# Minibinder contacts on a DUF3168 domain-containing protein

The binder covers a stretch of β-sheet and its bordering loops on a DUF3168 domain-containing protein from Eubacteriales. The strands mix arginines and a glutamate with tyrosines and aliphatic side chains, while the loops present prolines, phenylalanines and threonines. Every structure and binding effect described here is computed, not measured.

Target sequence: MFDPFNRVFTIVKRKIYPECNNAGTTTDGSPPAFPYAGFRQLDNATTADDLENNENAVNSVIEITTYSNKNLTEAKQIAALASDAMRELGYRRTGPFTPQNAADTNIYRVIYRFNRVIGAGEEL

Starting binder, 82 residues: SNEAKAKRKLKRRYKFFAADIRKLIQKVIDAKASKKASQQEIDDAKSEAHDEAFVALFAVRNDPKLLKQARKLLFKVAKAMQ

This is the structural model for those sequences.
């Protein structure tokens, strides 16, 4: 099964540098430093529509959250860079997710979600 | 001392974070098992659990013992999201 997540993470992490030099994945427990970009895979399921065209197509859903301890503008700037990189990789942004408000102050964040259906012969 | 008071406050705050995150992990598990939950609801539950775990991680980043605990809890979130 094709899983684009680690390749996407590596490429986008490089594209948001130097505005953000701290990035990690869902399984990365490294101590975070601000500003930070967190990458999480929400889904990578095989799709039925691609069975007609050949096996190994996946619906890739990736979420990127940017965090700042300065202001929302910094988080938005990094999120825009990440979004541009994801668009270059053929992903469509499906909209920001607004989490229920945490009580924590001085942590500003932007959450973007992206999806792409990726077939076995497609390029990243 | 002020440092001791701040440490007790942070530890108490982390206990609230951890309790909430455990509820959110269960919400992910329940949404994934539900025949009625939409993919949007599953994705939202995953996002909520992970975001809260990362907020907790940032909140305790300067306390090595609590940071170690927060990392373990984030790993549990990651497992539930798979």
């Amino acid at each position: 099964m094709f899983d684009p997540f680690n390749r996407v993470f590596t490429i986008v992490k490089r594209k948001i540098y130097p505005e953000c030099n701290n990035a990690g994945t869902t399984t990365d427990g490294s101590p975070p430093a601000f500003p930070y970009a967190g990458f999480r895979q929400l889904d990578n399921a095989t799709t039925a529509d691609d069975l007609e065209n050949n096996e190994n197509a996946v619906n890739s859903v990736i979420e990127i959250t940017t965090y700042s301890n300065k202001n929302l503008t910094e988080a938005k700037q990094i999120a825009a860079l990440a979004s541009d990189a994801m668009r270059e990789l053929g992903y469509r942004r499906t909209g920001p997710f607004t989490p229920q408000n945490a009580a924590d102050t001085n942590i500003y964040r932007v959450i973007y979600r992206f999806n792409r259906v990726i077939g076995a012969g497609e390029e990243l | 001392s002020n440092e001791a008071k701040a440490k007790r406050k942070l530890k108490r705050r982390y206990k609230f974070f951890a309790a909430d995150i455990r509820k959110l992990i269960q919400k992910v598990i329940d949404a994934k098992a539900s025949k009625k939950a939409s993919q949007q609801e599953i994705d939202d539950a995953k996002s909520e659990a992970h975001d809260e775990a990362f907020v907790a991680l940032f909140a305790v980043r300067n306390d090595p013992k609590l940071l170690k605990q927060a990392r373990k809890l984030l790993f549990k979130v990651a497992k539930a999201m798979q």

The binder's helix 2 lies across the sheet, with helices 1 and 3 reaching the loops. Each variant is built on and compared with the working design, the best so far. Changes always refer to binder residues.

## Helix 2 across the sheet

Q39D replaces a helix 2 glutamine that only grazes target D43. The predicted effect is negative. The new aspartate sits close to that target carboxylate, so repulsion between like charges is the likely cause.

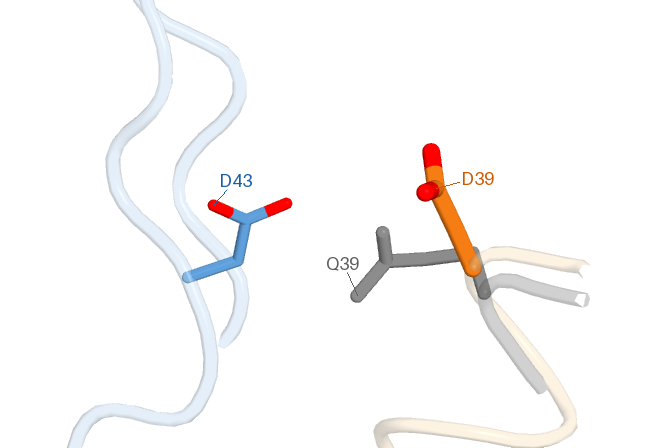
Q39D beside target D43, with the old side chain gray, the new one orange and the target blue. Dashes in these pictures mark polar contacts in a single prediction; only those that persist from model to model count as bonds in the text.

S47Y changes a serine that hydrogen-bonds to target E63 and R113 and rests against F97. Predicted affinity falls sharply. The model cannot place this binder reliably, but a tyrosine ring is probably too large for the polar niche that holds the serine hydroxyl.

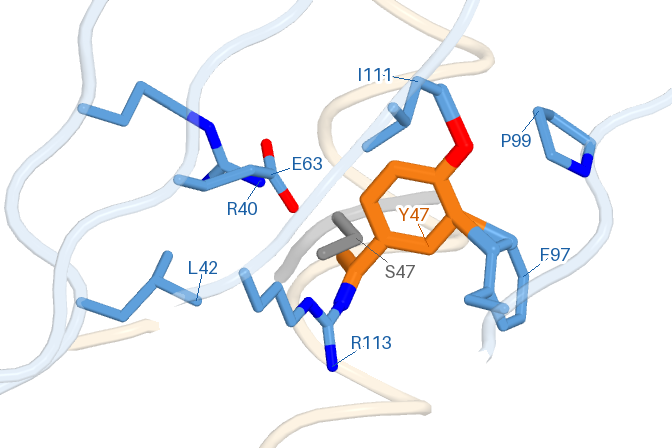
S47Y among target R40, E63, F97 and R113.

Farther along the helix, L57R replaces a leucine lying against target P32. This variant is far less likely to bind, by the model, and yields no dependable complex. A long, charged side chain presumably suits the nonpolar proline ring poorly.

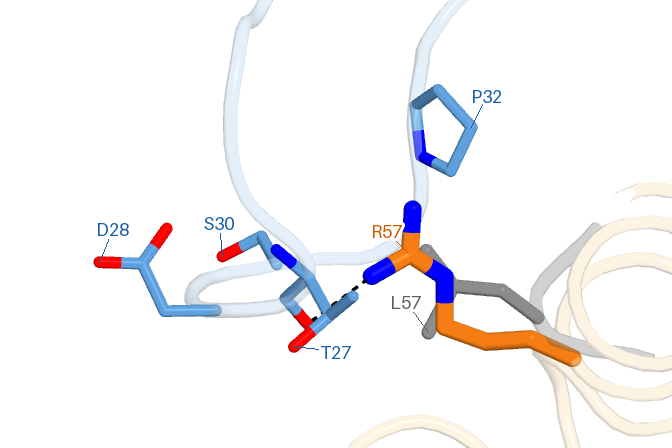
L57R near target T27, D28, S30 and P32.

D51S alters an aspartate that forms a salt bridge with target R109 and also touches I111. The variant is far superior by the score and becomes the working design. The serine hydrogen-bonds to R109, while binder E52 takes over the salt bridge. Binder S47 gains a hydrogen bond to target R40, and binder V55 reaches target I107. A small neutral hydroxyl may cost less to bury here than a carboxylate, especially when a neighbor can pair with the arginine.

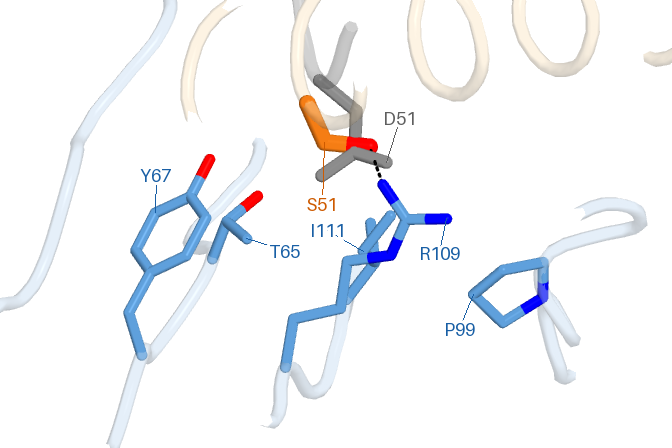
D51S with target Y67, R109 and I111.

## The sheet and its flanking loops

In D44A/F58Y, the original aspartate pairs with target R113 and touches F97, and the phenylalanine nestles among target P31, P32, F34, Y36, Y67 and I107. Predicted affinity is essentially unchanged, and neither change is kept. The alanine hardly reaches the target; the tyrosine retains P32, F34 and I107 and hydrogen-bonds to target N69. Both changes could be harmless, or their effects could cancel.

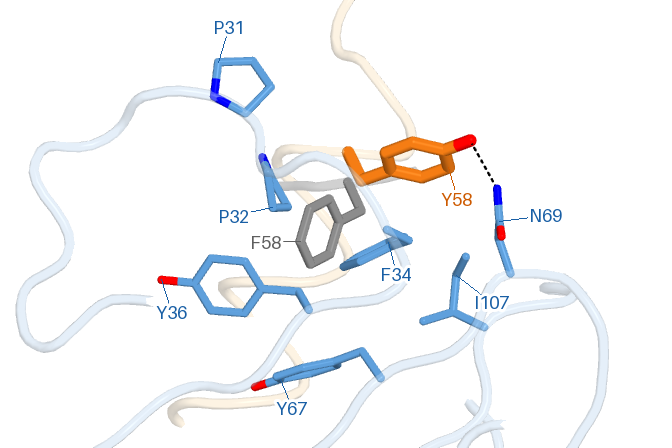
F58Y among target P32, F34, N69 and I107.

S51W/L74I replaces the serine bonded to target R109 and a helix 3 leucine touching target T27. By the score, the pair is inferior. The isoleucine still meets T27, and the tryptophan lies against target Y67, I107 and R109. Both the serine's hydrogen bond and binder E52's salt bridge disappear, although binder E48 now pairs with R109. Disturbance around this arginine is a plausible cause, but the two changes are not separated.

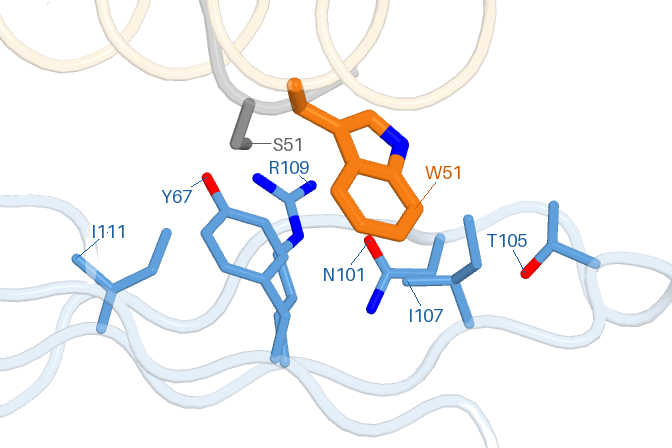
S51W with target Y67, I107 and R109.

L74S changes that same leucine against target T27, this time alone. The predicted effect is neutral, and leucine stays. Serine makes no lasting target contact, which suggests that the leucine's contact contributes little.

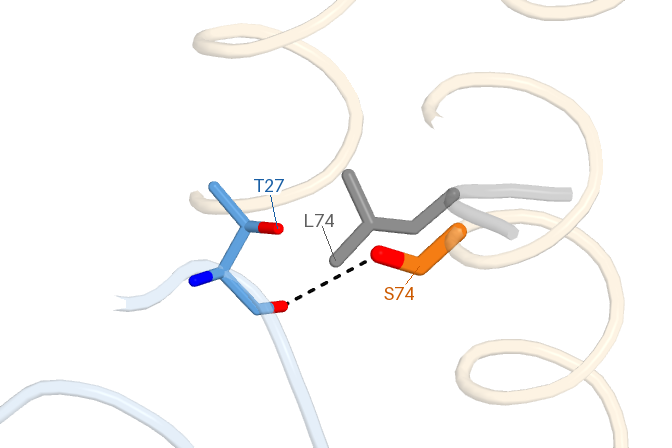
L74S beside target T27.

Back on helix 2, V55W enlarges a valine seated against target Y67 and I107. The predicted effect is strongly negative. Tryptophan keeps I107 but trades Y67 for target A102, while binder D43 loses its backbone hydrogen bond to target R113. The bulky ring may prevent the helix from settling closely on the sheet.

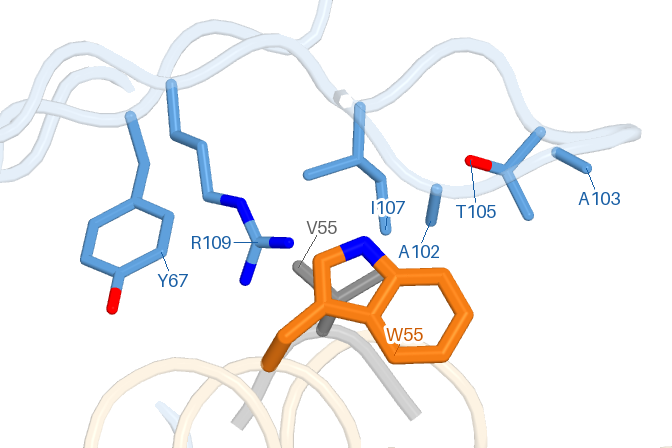
V55W near target Y67, A102 and I107.

D43P/F58R changes the binder aspartate that touches target L42 and bonds through its backbone to R113, along with the phenylalanine in the target's proline and aromatic cluster. The variant is about as likely to bind, by the model, and is not carried forward. Proline preserves the backbone bond. Arginine touches target F34 and I107 and hydrogen-bonds to the P32 backbone, while helix 1 gains contacts with target N101, A102 and A103. These additions may offset the lost aromatic packing.

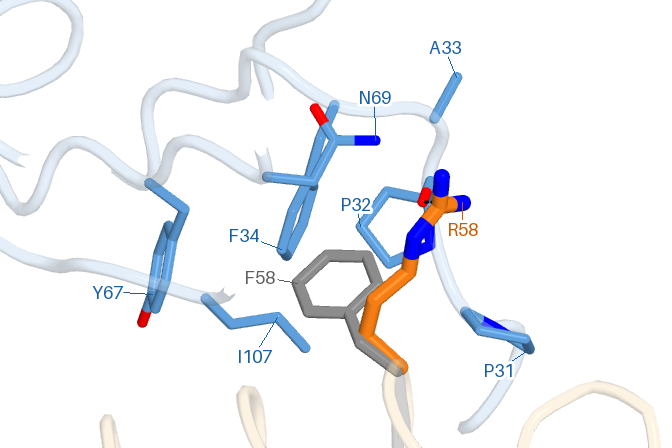
F58R with target P32, F34 and I107.

## Helices 1 and 3 and the interface rim

F17M replaces a helix 1 phenylalanine resting on target A103 and T105. Predicted affinity rises, and the change joins D51S in the working design. Methionine keeps only T105, which binder V55 now also touches, and binder R71 gains a hydrogen bond to the backbone of target D28. A flexible side chain may let neighboring residues settle better, though its own contacts do not explain the gain.

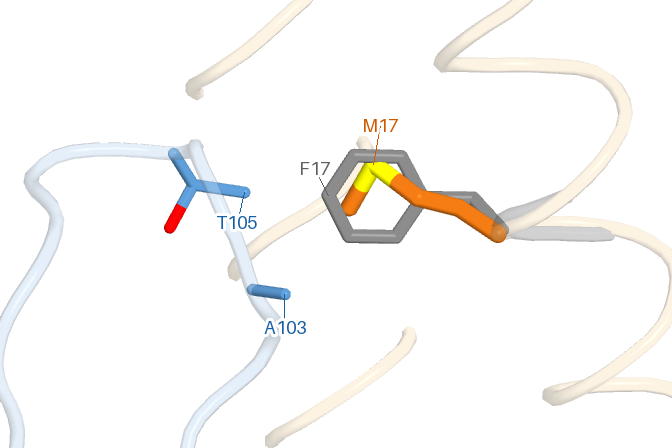
F17M beside target A103 and T105.

L74T substitutes threonine for a leucine that now merely brushes target T27. The two designs are level by the score, so leucine remains. Threonine is similarly peripheral, consistent with a position that matters little to this interface.

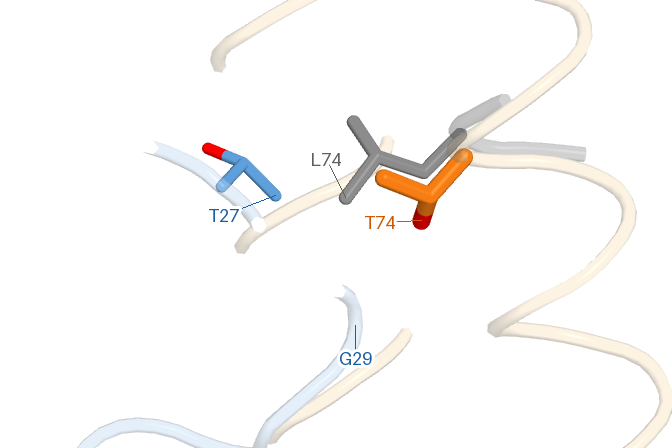
L74T near target T27 and G29.

On helix 2, D44E lengthens the aspartate that touches target F97 and forms a salt bridge with R113. The model makes this variant less likely to bind. Glutamate scarcely engages either partner despite carrying the same charge, and binder S47 loses its contacts with target R40 and F97. Similar losses accompany D44A/F58Y without a net penalty, so either the tyrosine compensates there or the longer acid carries a cost of its own.

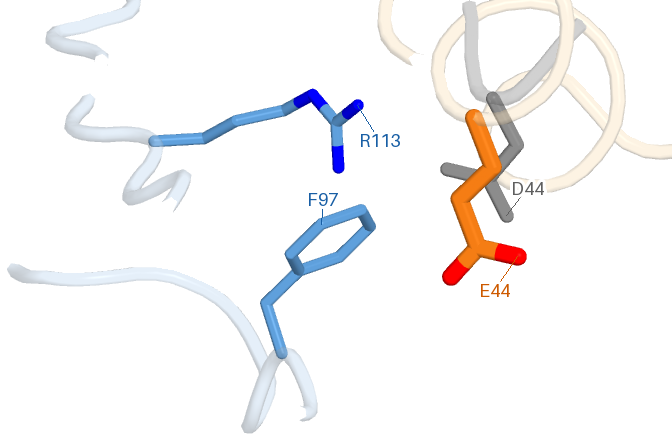
D44E with target F97 and R113.

F16K/A78M changes residues on helices 1 and 3, neither in sustained contact with the target. The predicted effect is positive, and both enter the working design. Lysine stays off the interface, but methionine reaches target T27 and binder F75 now meets target G29. Fuller coverage of this loop may explain the result, although a contribution from F16K cannot be excluded.

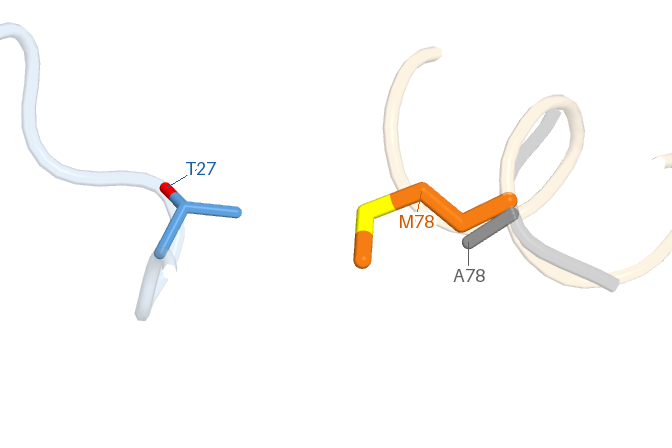
A78M beside target T27.

## The proline loop and the strands

R61M/M78R replaces a binder loop arginine that lies on target P31 and hydrogen-bonds to the P31 and P32 backbone, together with the methionine on target T27. Predicted affinity falls. Binder M61 keeps the P31 contact without the hydrogen bonds, R78 bonds to the backbone of target T26, and binder F75 leaves target G29. Lost backbone bonds, reduced helix 3 packing or both could be responsible.

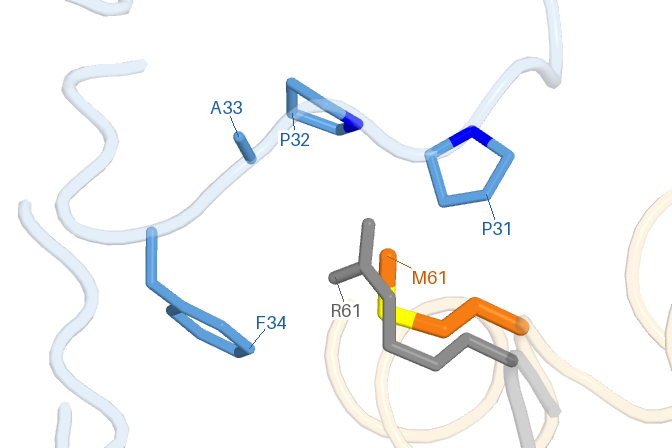
R61M with target P31, P32, A33 and F34.

D43E extends the binder aspartate that touches target L42 and makes a backbone hydrogen bond to R113. Predicted affinity holds about steady, and aspartate is retained. Glutamate gives up L42 but keeps the bond, as proline does, suggesting that the backbone matters more than the side chain here.

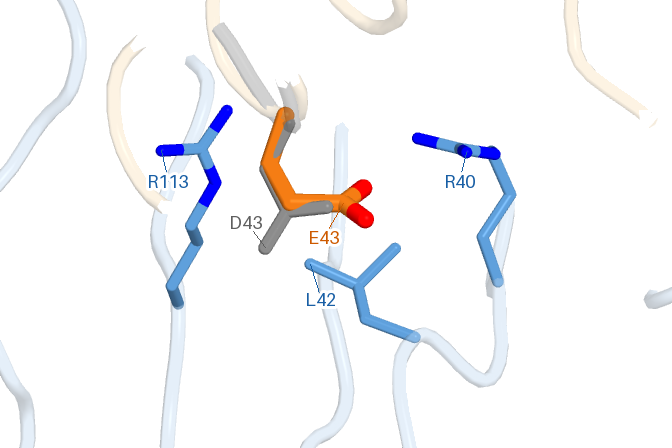
D43E near target R40, L42 and R113.

S51N/R61Q alters the serine bonded to target R109 and the arginine bonded to the backbone of target P31 and P32. The result is far inferior by the score. Asparagine hydrogen-bonds to target T65 and Y67, makes a backbone bond to R109 and touches I111, whereas glutamine only rests on P31. Binder M17 and V55 lose target T105 and I107, respectively. Asparagine may shift the helix, or glutamine may be too short to hold the loop; either way, the new hydrogen bonds do not rescue the pair.

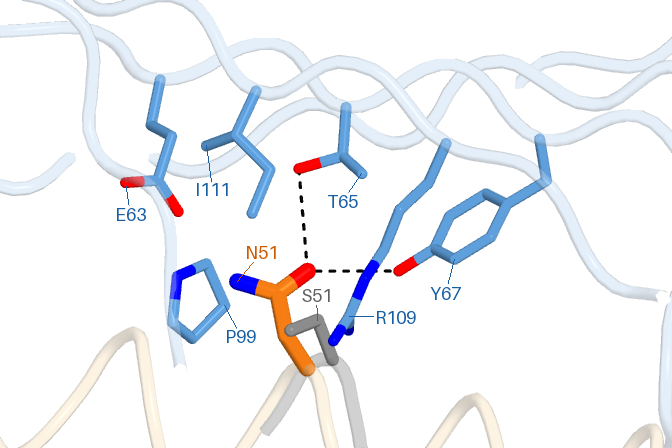
S51N among target T65, Y67, R109 and I111.

L67F puts a ring in place of the helix 3 leucine touching target P31. By the model, binding becomes less likely. Phenylalanine spreads over target G29, S30, P31 and P32, while binder L57 loses G29 and P31 and binder F54 loses target T27. The ring appears to gain its contacts at its neighbors' expense.

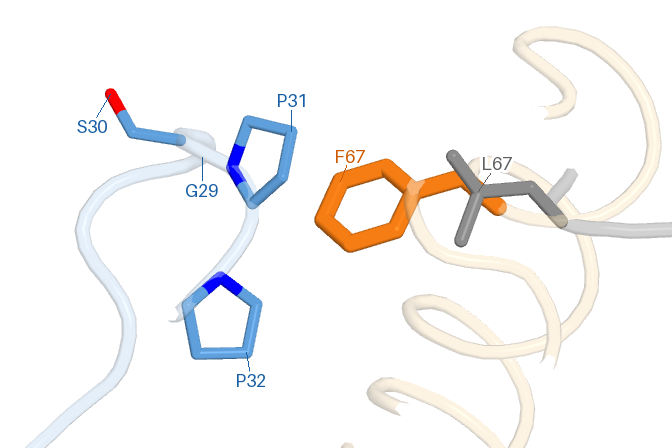
L67F against target G29, S30, P31 and P32.

## The whole interface

The best design carries F16K/F17M/D51S/A78M. It is far superior to the start by the score, and its interface is predicted with confidence.

Final binder: SNEAKAKRKLKRRYKKMAADIRKLIQKVIDAKASKKASQQEIDDAKSEAHSEAFVALFAVRNDPKLLKQARKLLFKVMKAMQ

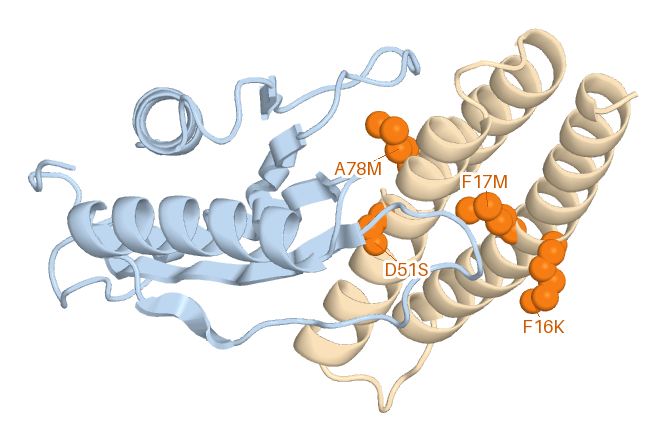
The final complex, with the target pale blue, the binder pale orange and side chains that differ from the start as orange spheres.

Over the sheet, the predictions favor small side chains on helix 2. Binder S47 bonds to target R40, E63 and R113, binder S51 bonds to target R109, and the compact V55 sits against target Y67 and I107. Acidic residues fit alongside them, with binder D44 and E52 pairing with target R113 and R109.

At the target's proline loop, the favored design places hydrophobic F54, L57, F58 and L67 against the rings, while its R61 bonds to the loop backbone. Methionines at binder positions 17 and 78 meet target T105 and T27, though the evidence for positions 61 and 78 comes only from paired changes. Binder positions 43 and 74 look tolerant, as does 58 in the pairs tested.

The predictions argue against large aromatics at binder positions 47, 55 and 67, and probably against residues larger than serine at 51. They also disfavor arginine at 57, glutamate at 44 and an aspartate at 39 facing target D43.